Interviewer: The target is a nucleoside deaminase from Bacillaceae.

Target sequence: MAERTEIMNELERDRYFLQIAMEEGARAEEADTVPIGAVLVDSKGEVFACGRNHVHSEMDATAHAEIDVIRKAREAMIKSSDERQFTLYTPVEPCVMCSGAIYLANIKRVVWALDDDNFGGFRELKQHPRYEARLKKISTTSMPFEDMANFQRDRMIRWDLRRGKQNHWPEVAMQ

Starting minibinder: MQRLSPKIEKSFREDLKVYLKVKPNPSEEDLLEYARRTYLLFGEGIDKFEDYFANVREIYEEVK

The predicted pose of the binder on its target:
């Protein structure tokens, strides 16, 4: 697996790992919880851990996909090294809680498929006077693929409607 | 057979391009494994895995 990702450019690798995070989200949806996954990739381009939402399947308000994968990575999120420069891939912009967890962990890059203008926290924290200096050290790639953004948006809408909620996801606007 | 919706097919085709970089010239068994891995994500509206796998084979034959 690592050798194959070496022949891909950064955009192809980002699609590859975002796809894995999307598939983890499908497993979350199959378990009747929010369709969001997460994948942690090390500096060698290898998947270190996968996680997914467990909020409704475990009745735990904090059981977000990002938290799940950070917990699974354990000491690797605390003890840094040149080989432990992690990238986090997830289908939806991390909320404020998860953005805080990411900021405290050994994560140097975050890539998400769909912006979250309602509950997303990462873009907000990058602008906040107290946190911007630290968050500048974490590179981000937002919505690199229009088709993935739309796919994830449609899936979030279906999840919300299935629970009797109205659609609150804006149309995707690529920049 | 039930077919991928146009929106799903667009994303499926993009993923297949990346998969074929990882595994060029996949065997029938490789494609089956890929189909099993991706069914929960791309198989919306396709009640039988066999129909989904038929879509995978058909599109692979088109793009290979």
């Amino acid at each position: 697996m690592a050798e194959r990702t070496e022949i891909m450019n950064e955009l192809e690798r980002d699609r590859y790992f975002l796809q894995i995070a999307m598939e983890e989200g499908a497993r979350a949806e199959e378990a009747d919880t929010v369709p969001i996954g997460a994948v942690l990739v090390d500096s060698k381009g290898e998947v270190f851990a996968c996680g997914r939402n467990h909020v409704h399947s475990e009745m735990d308000a904090t059981a977000h996909a990002e938290i799940d994968v950070i917990r699974k990575a354990r000491e690797a999120m605390i003890k840094s090294s040149d080989e432990r420069q992690f990238t986090l891939y997830t289908p939806v912009e991390p909320c404020v809680m998860c953005s805080g967890a990411i900021y405290l962990a050994n994560i140097k890059r975050v890539v998400w498929a769909l912006d979250d203008d309602n509950f997303g926290g990462f873009r907000e924290l990058k602008q906040h006077p107290r946190y911007e200096a630290r968050l500048k050290k974490i590179s981000t790639t937002s919505m690199p693929f229009e088709d993935m953004a739309n796919f994830q948006r449609d899936r979030m809408i279906r999840w919300d409607l299935r629970r009797g909620k109205q659609n609150h996801w804006p149309e995707v606007a690529m920049q | 057979m039930q077919r991928l919706s146009p929106k799903i097919e667009k994303s499926f085709r993009e993923d297949l391009k990346v998969y074929l970089k990882v595994k060029p010239n996949p065997s029938e068994e490789d494609l089956l494994e890929y189909a099993r891995r991706t069914y929960l994500l791309f198989g919306e509206g396709i009640d039988k895995f066999e129909d989904y796998f038929a879509n995978v084979r058909e599109i692979y034959e088109e793009v290979k």

Designer: Every structure and binding outcome here is a computed prediction, with nothing measured experimentally.

Interviewer: What does E44A do to the starting binder?

Designer: It is predicted to diminish binding sharply. The binder's E44, in a loop, forms a salt bridge with the target's R158. Alanine has neither the charge nor the reach, and the mutant has no reliable docked position, which suggests that this bridge helps anchor the binder.

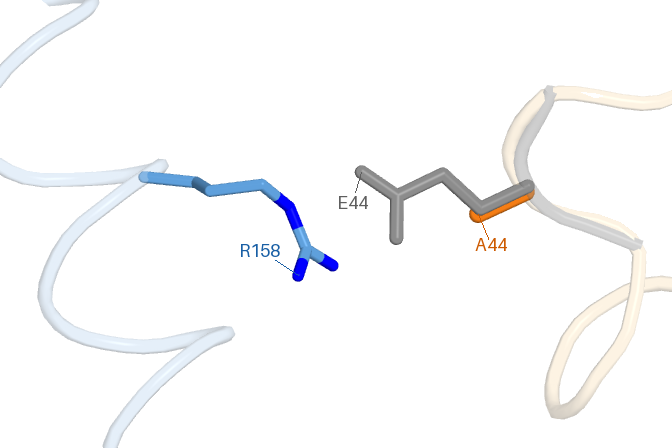
E44A overlaid on the earlier pose near target R158, with old side chains gray, new ones orange and target residues blue throughout the close-ups. Dashes in these pictures mark polar contacts in a single prediction; a bond that most other predictions lack is treated as absent in the text.

Interviewer: And R37Q+L41Y, both in helix 2?

Designer: That mutant is a far poorer predicted binder, with an uncertain placement. The binder's R37 pairs with target E23, while its L41 nestles against target M22, E23, A26 and F151. Glutamine gives up the charge and tyrosine may crowd the patch, so either could be responsible.

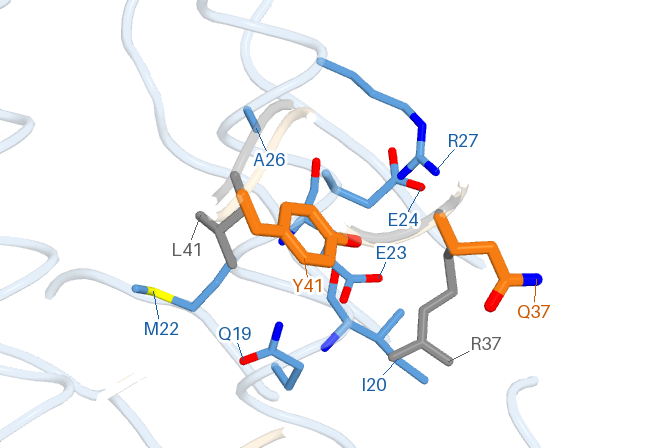
R37Q+L41Y overlaid on the earlier pose near target M22, E23 and A26.

Interviewer: How does V22R+F42L+E44Q fare?

Designer: Predicted binding diminishes, and the binder docks differently. Its V22 in helix 1 lies against target R4, M8 and Y16, whereas the arginine bridges to target E3 and touches I7 and M8. Leucine loses the binder's F42 packing against target Q19 and F151. Glutamine rests on that F151 instead of pairing with R158. The new contacts apparently don't repay the losses.

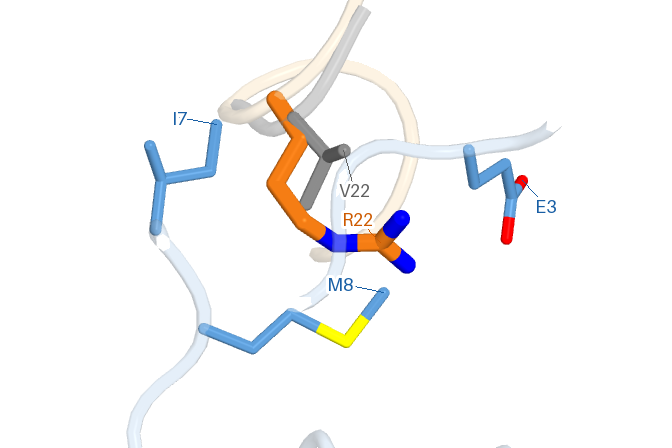
V22R near target E3, I7 and M8, with the old binder overlaid on the new pose.

Interviewer: What about E14Y+R37K?

Designer: It is a much poorer predicted binder, without a dependable pose. The binder's E14 in helix 1 lies along target R15, where tyrosine brings bulk and removes a complementary charge. Lysine stays positive but may not reach target E23 as arginine does. Their effects can't be separated.

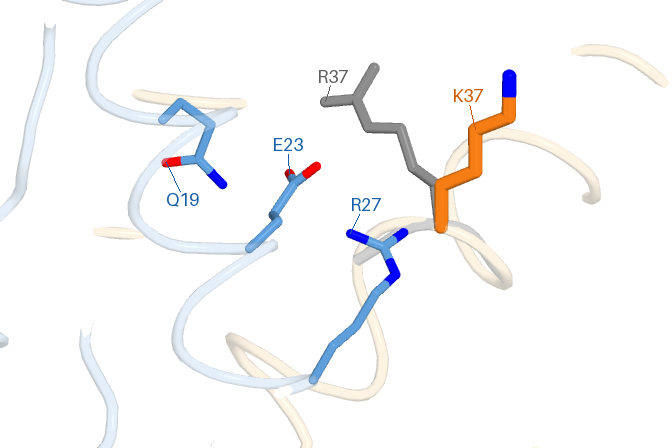
R37K overlaid on the earlier pose near target Q19, E23 and R27.

Interviewer: And E14D+L40V+L41A?

Designer: Together they are predicted to diminish binding greatly, and docking becomes uncertain. All three shorten side chains that touch the target: E14 at target R15, L40 at target R27 and E30, and L41 at the patch around target M22. Lost packing is a plausible cause.

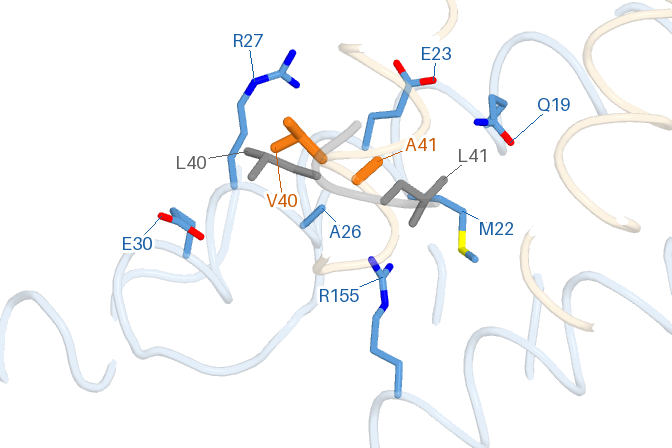
L40V+L41A overlaid on the earlier pose near target M22, A26, R27 and E30.

Interviewer: What happens with S11Q+V22D+T38K?

Designer: Predicted binding diminishes steeply, with no convincing pose. The binder's small S11 in helix 1 hydrogen-bonds to target D147 and touches F151, so glutamine may not fit. Aspartate puts a charge where valine meets target M8 and Y16. Lysine replaces a helix 2 threonine that only grazes target Q19 and E23. Any of them could contribute.

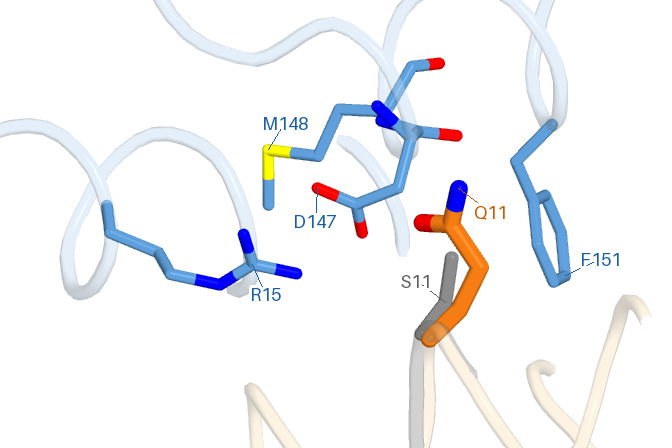
S11Q overlaid on the earlier pose near target D147, M148 and F151.

Interviewer: How about R37Q+L41F?

Designer: This is also a far poorer predicted binder that finds no clear pose. Phenylalanine is hydrophobic like leucine, but larger and more rigid. Since both mutants with a ring at binder position 41 also lose the salt bridge to target E23, we can't blame the ring alone.

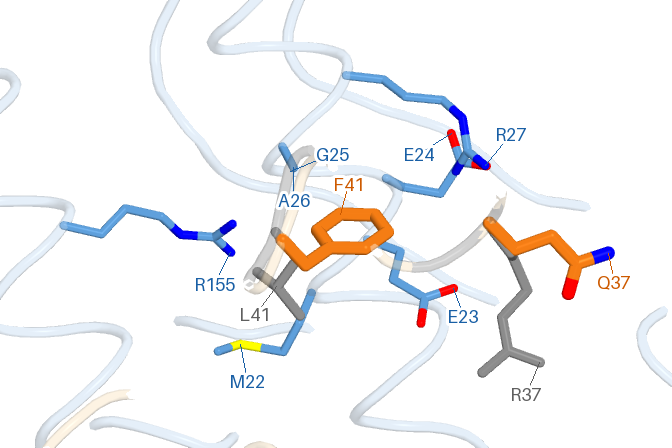
R37Q+L41F overlaid on the earlier pose near target M22, E23 and A26.

Interviewer: And V22F+E44M?

Designer: The pair is predicted to diminish binding. Phenylalanine keeps contact with target Y16 but loses the valine's packing against R4 and M8 and its backbone hydrogen bond to R4. Methionine lies against target R158 but cannot form a salt bridge.

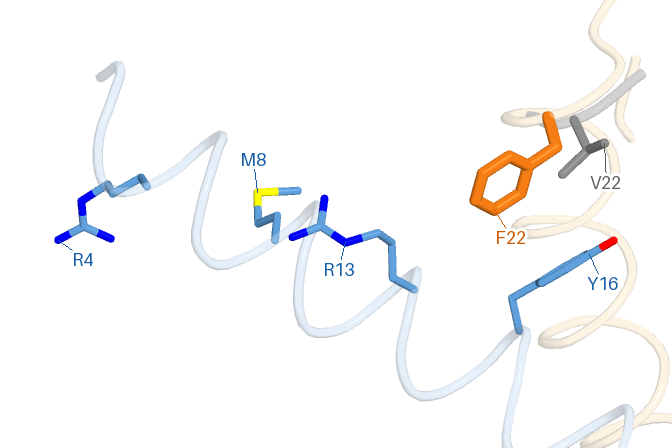
V22F near target R4, M8 and Y16.

Interviewer: What does I8K+E14A do?

Designer: It makes a much poorer predicted binder, whose placement is unreliable. The binder's I8 in helix 1 only brushes target F151, though lysine would bring a charge near that ring. Alanine removes most of the side chain that meets target R15. Every E14 replacement so far has company, so its own importance stays uncertain.

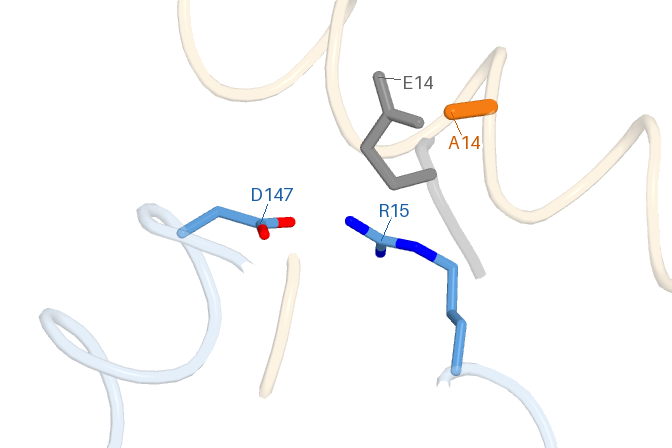
E14A near target R15 and D147.

Interviewer: And V18M+F42A+E44L?

Designer: Predicted binding is greatly diminished, and no pose is trustworthy. Methionine lengthens the binder's V18, which sits in helix 1 against target R15 and Y16. Alanine removes the ring that meets target F151, and leucine cannot pair with target R158. The starting sequence is still the best design so far.

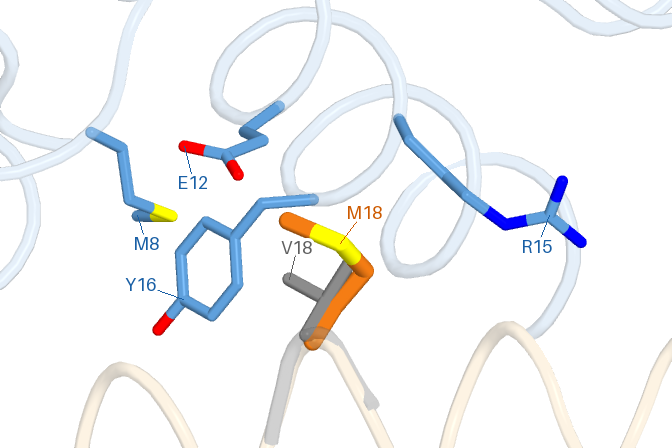
V18M overlaid on the earlier pose near target R15 and Y16.

Interviewer: What comes of F42Y+F53E?

Designer: This mutant is predicted to boost binding and becomes the best design so far. Tyrosine keeps the ring against target F151, though it loses Q19. Binder position 53, in helix 3, has no lasting target contact before or after.

Elsewhere, the binder's Y34 gains a hydrogen bond to target Q19, and its D15 trades an unfavorable closeness to target E23 for a salt bridge with R15. Its S11 and L41 lose packing against target F151 and A26, respectively. A small resettling may explain the gain, but neither replacement can be credited alone.

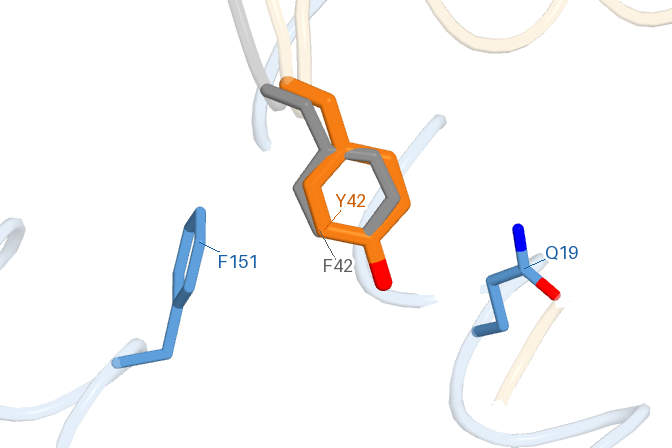
F42Y near target Q19 and F151.

Interviewer: Building on that design, what does D15R do?

Designer: It is predicted to diminish binding severely, leaving the pose uncertain. The binder's D15 in helix 1 pairs with target R15 and touches Q19. Arginine would put a large, positive side chain beside another, so crowding and repulsion are both plausible.

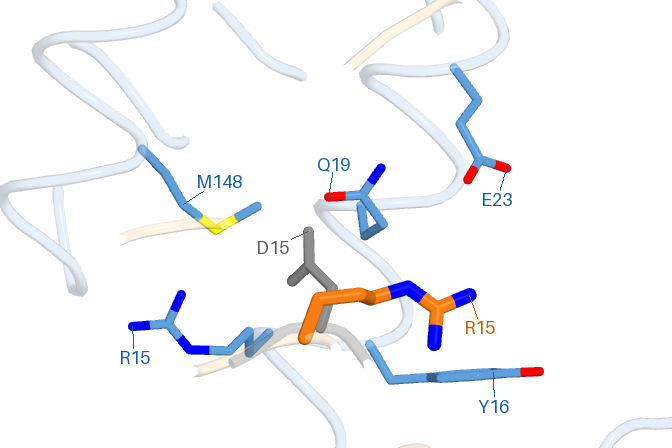
D15R near target R15, Q19 and E23.

Interviewer: And E44K?

Designer: It is a poorer predicted binder than the best design so far. Lysine finds a salt bridge with target E29, but it also lies against the like-charged R158. Other contacts shift, and the binder's D15 loses its bridge to target R15. Together with E44A, this suggests the site prefers a negative charge, while a long side chain can salvage some contact.

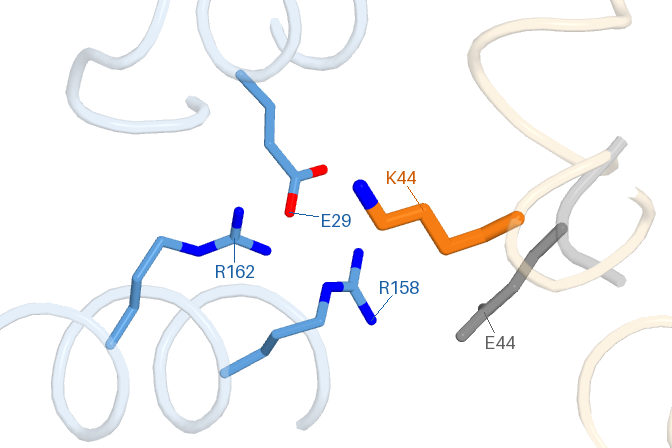
E44K near target E29, R158 and R162.

Interviewer: What about L41E?

Designer: Predicted binding diminishes drastically, with no credible pose. In the best design so far, this leucine sits against target M22, E23 and F151. Glutamate would put a charge against two hydrophobic side chains and beside another acid. As a lone replacement, it supports the need for a nonpolar residue here.

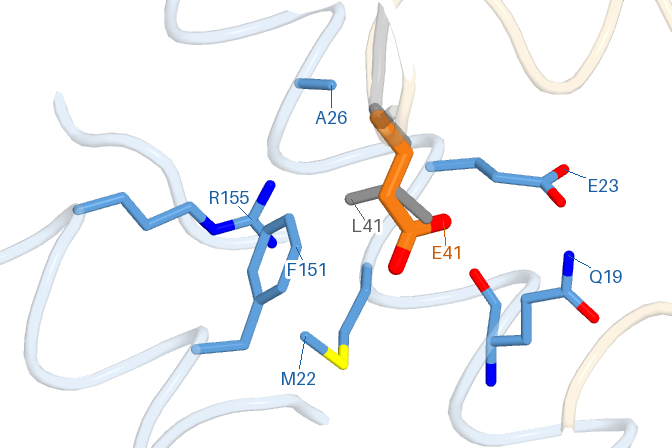
L41E overlaid on the earlier pose near target M22, E23 and F151.

Interviewer: How does K21R+Y42L compare?

Designer: It is a far poorer predicted binder. Arginine keeps the salt bridge from helix 1 to target E12 but loses the lysine's packing against M8 and E12. Leucine loses target F151 and only skims Q19, and the binder's Y34 no longer hydrogen-bonds to that glutamine. The missing ring is a suspect, though it isn't tested alone.

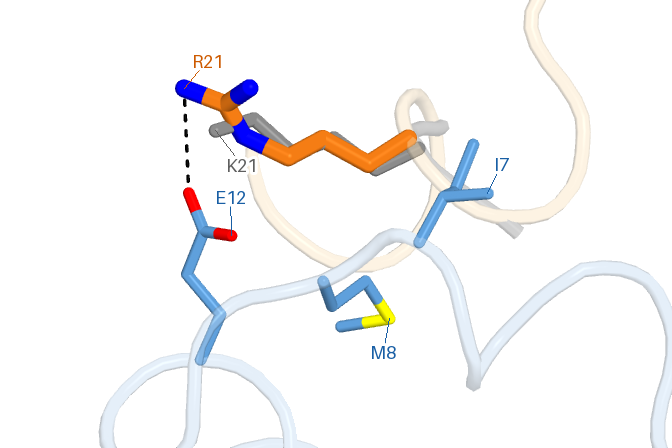
K21R near target I7, M8 and E12.

Interviewer: And D15A?

Designer: Alanine is predicted to boost binding, giving a new best design so far. It gives up the salt bridge to target R15 and makes only faint contact with R15 and Q19, so the contacts don't explain the gain. Alanine favors helices and may avoid the cost of shielding a charge from water. With D15R, this suggests that a small, neutral residue suits the position.

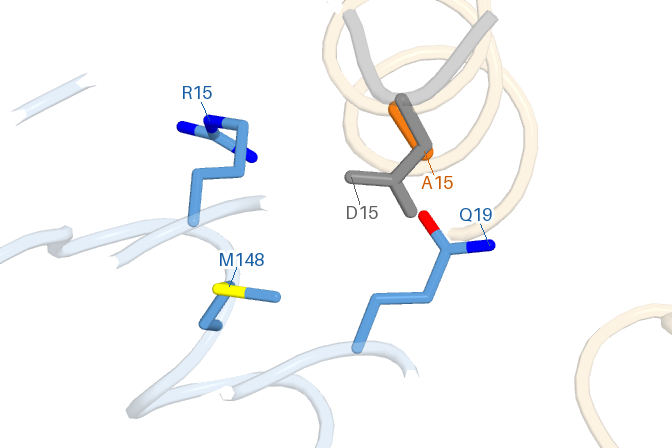
D15A near target R15, Q19 and M148.

Interviewer: What does K10E+Y42F+V56L do on top of that?

Designer: The result is a better predicted binder, and all three are kept. Restored phenylalanine meets target Q19 as well as F151. Glutamate in helix 1 just brushes target D147, where lysine had no lasting contact. Binder position 56, in helix 3, makes no steady target contact with either side chain. The regained packing may help, but no replacement is isolated.

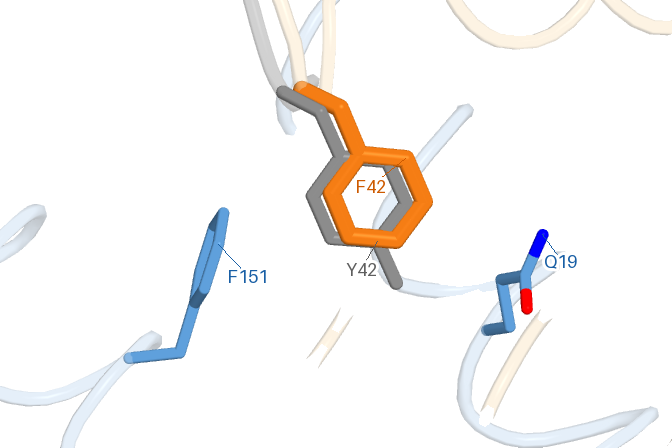
Y42F near target Q19 and F151.

Interviewer: Which design is best overall?

Designer: That one, which differs from the start by K10E+D15A+F53E+V56L. It is a far better predicted binder than the starting design, with a confidently modelled interface.

Its sequence is: MQRLSPKIEESFREALKVYLKVKPNPSEEDLLEYARRTYLLFGEGIDKFEDYEANLREIYEEVK

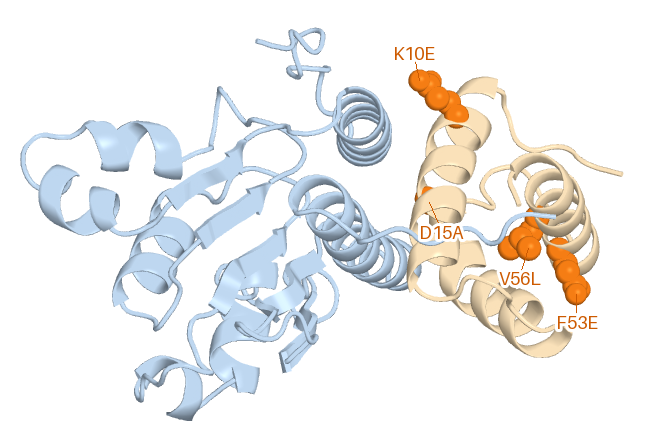
The final complex, with the target pale blue, the binder pale orange and side chains that differ from the start as orange spheres.

Interviewer: So what does this target want from a binder?

Designer: The predictions favor a hydrophobic center edged by complementary charges. The binder's L41 meets target M22, E23 and F151, and an aromatic ring at binder position 42 also rests on F151, helped by I8 and S11. Compact valines at binder positions 18 and 22 cover target Y16, while L40 lies against target R27 and E30.

Around these, the binder's E44 pairs with target R158, R37 with target E23, K7 with target D154, and K21 with target E6 and E12. Its S11 and Y34 hydrogen-bond to target D147 and Q19, respectively, and its E14 lies along target R15.

Single replacements give the clearest guidance: the predictions favor an acid at binder position 44, a nonpolar residue at 41 and a small, neutral one at 15. They argue against alanine or lysine at 44, glutamate at 41 and arginine at 15. Losing the ring at 42 or replacing E14, V22 or R37 also looks unfavorable, though that evidence comes only from combined replacements.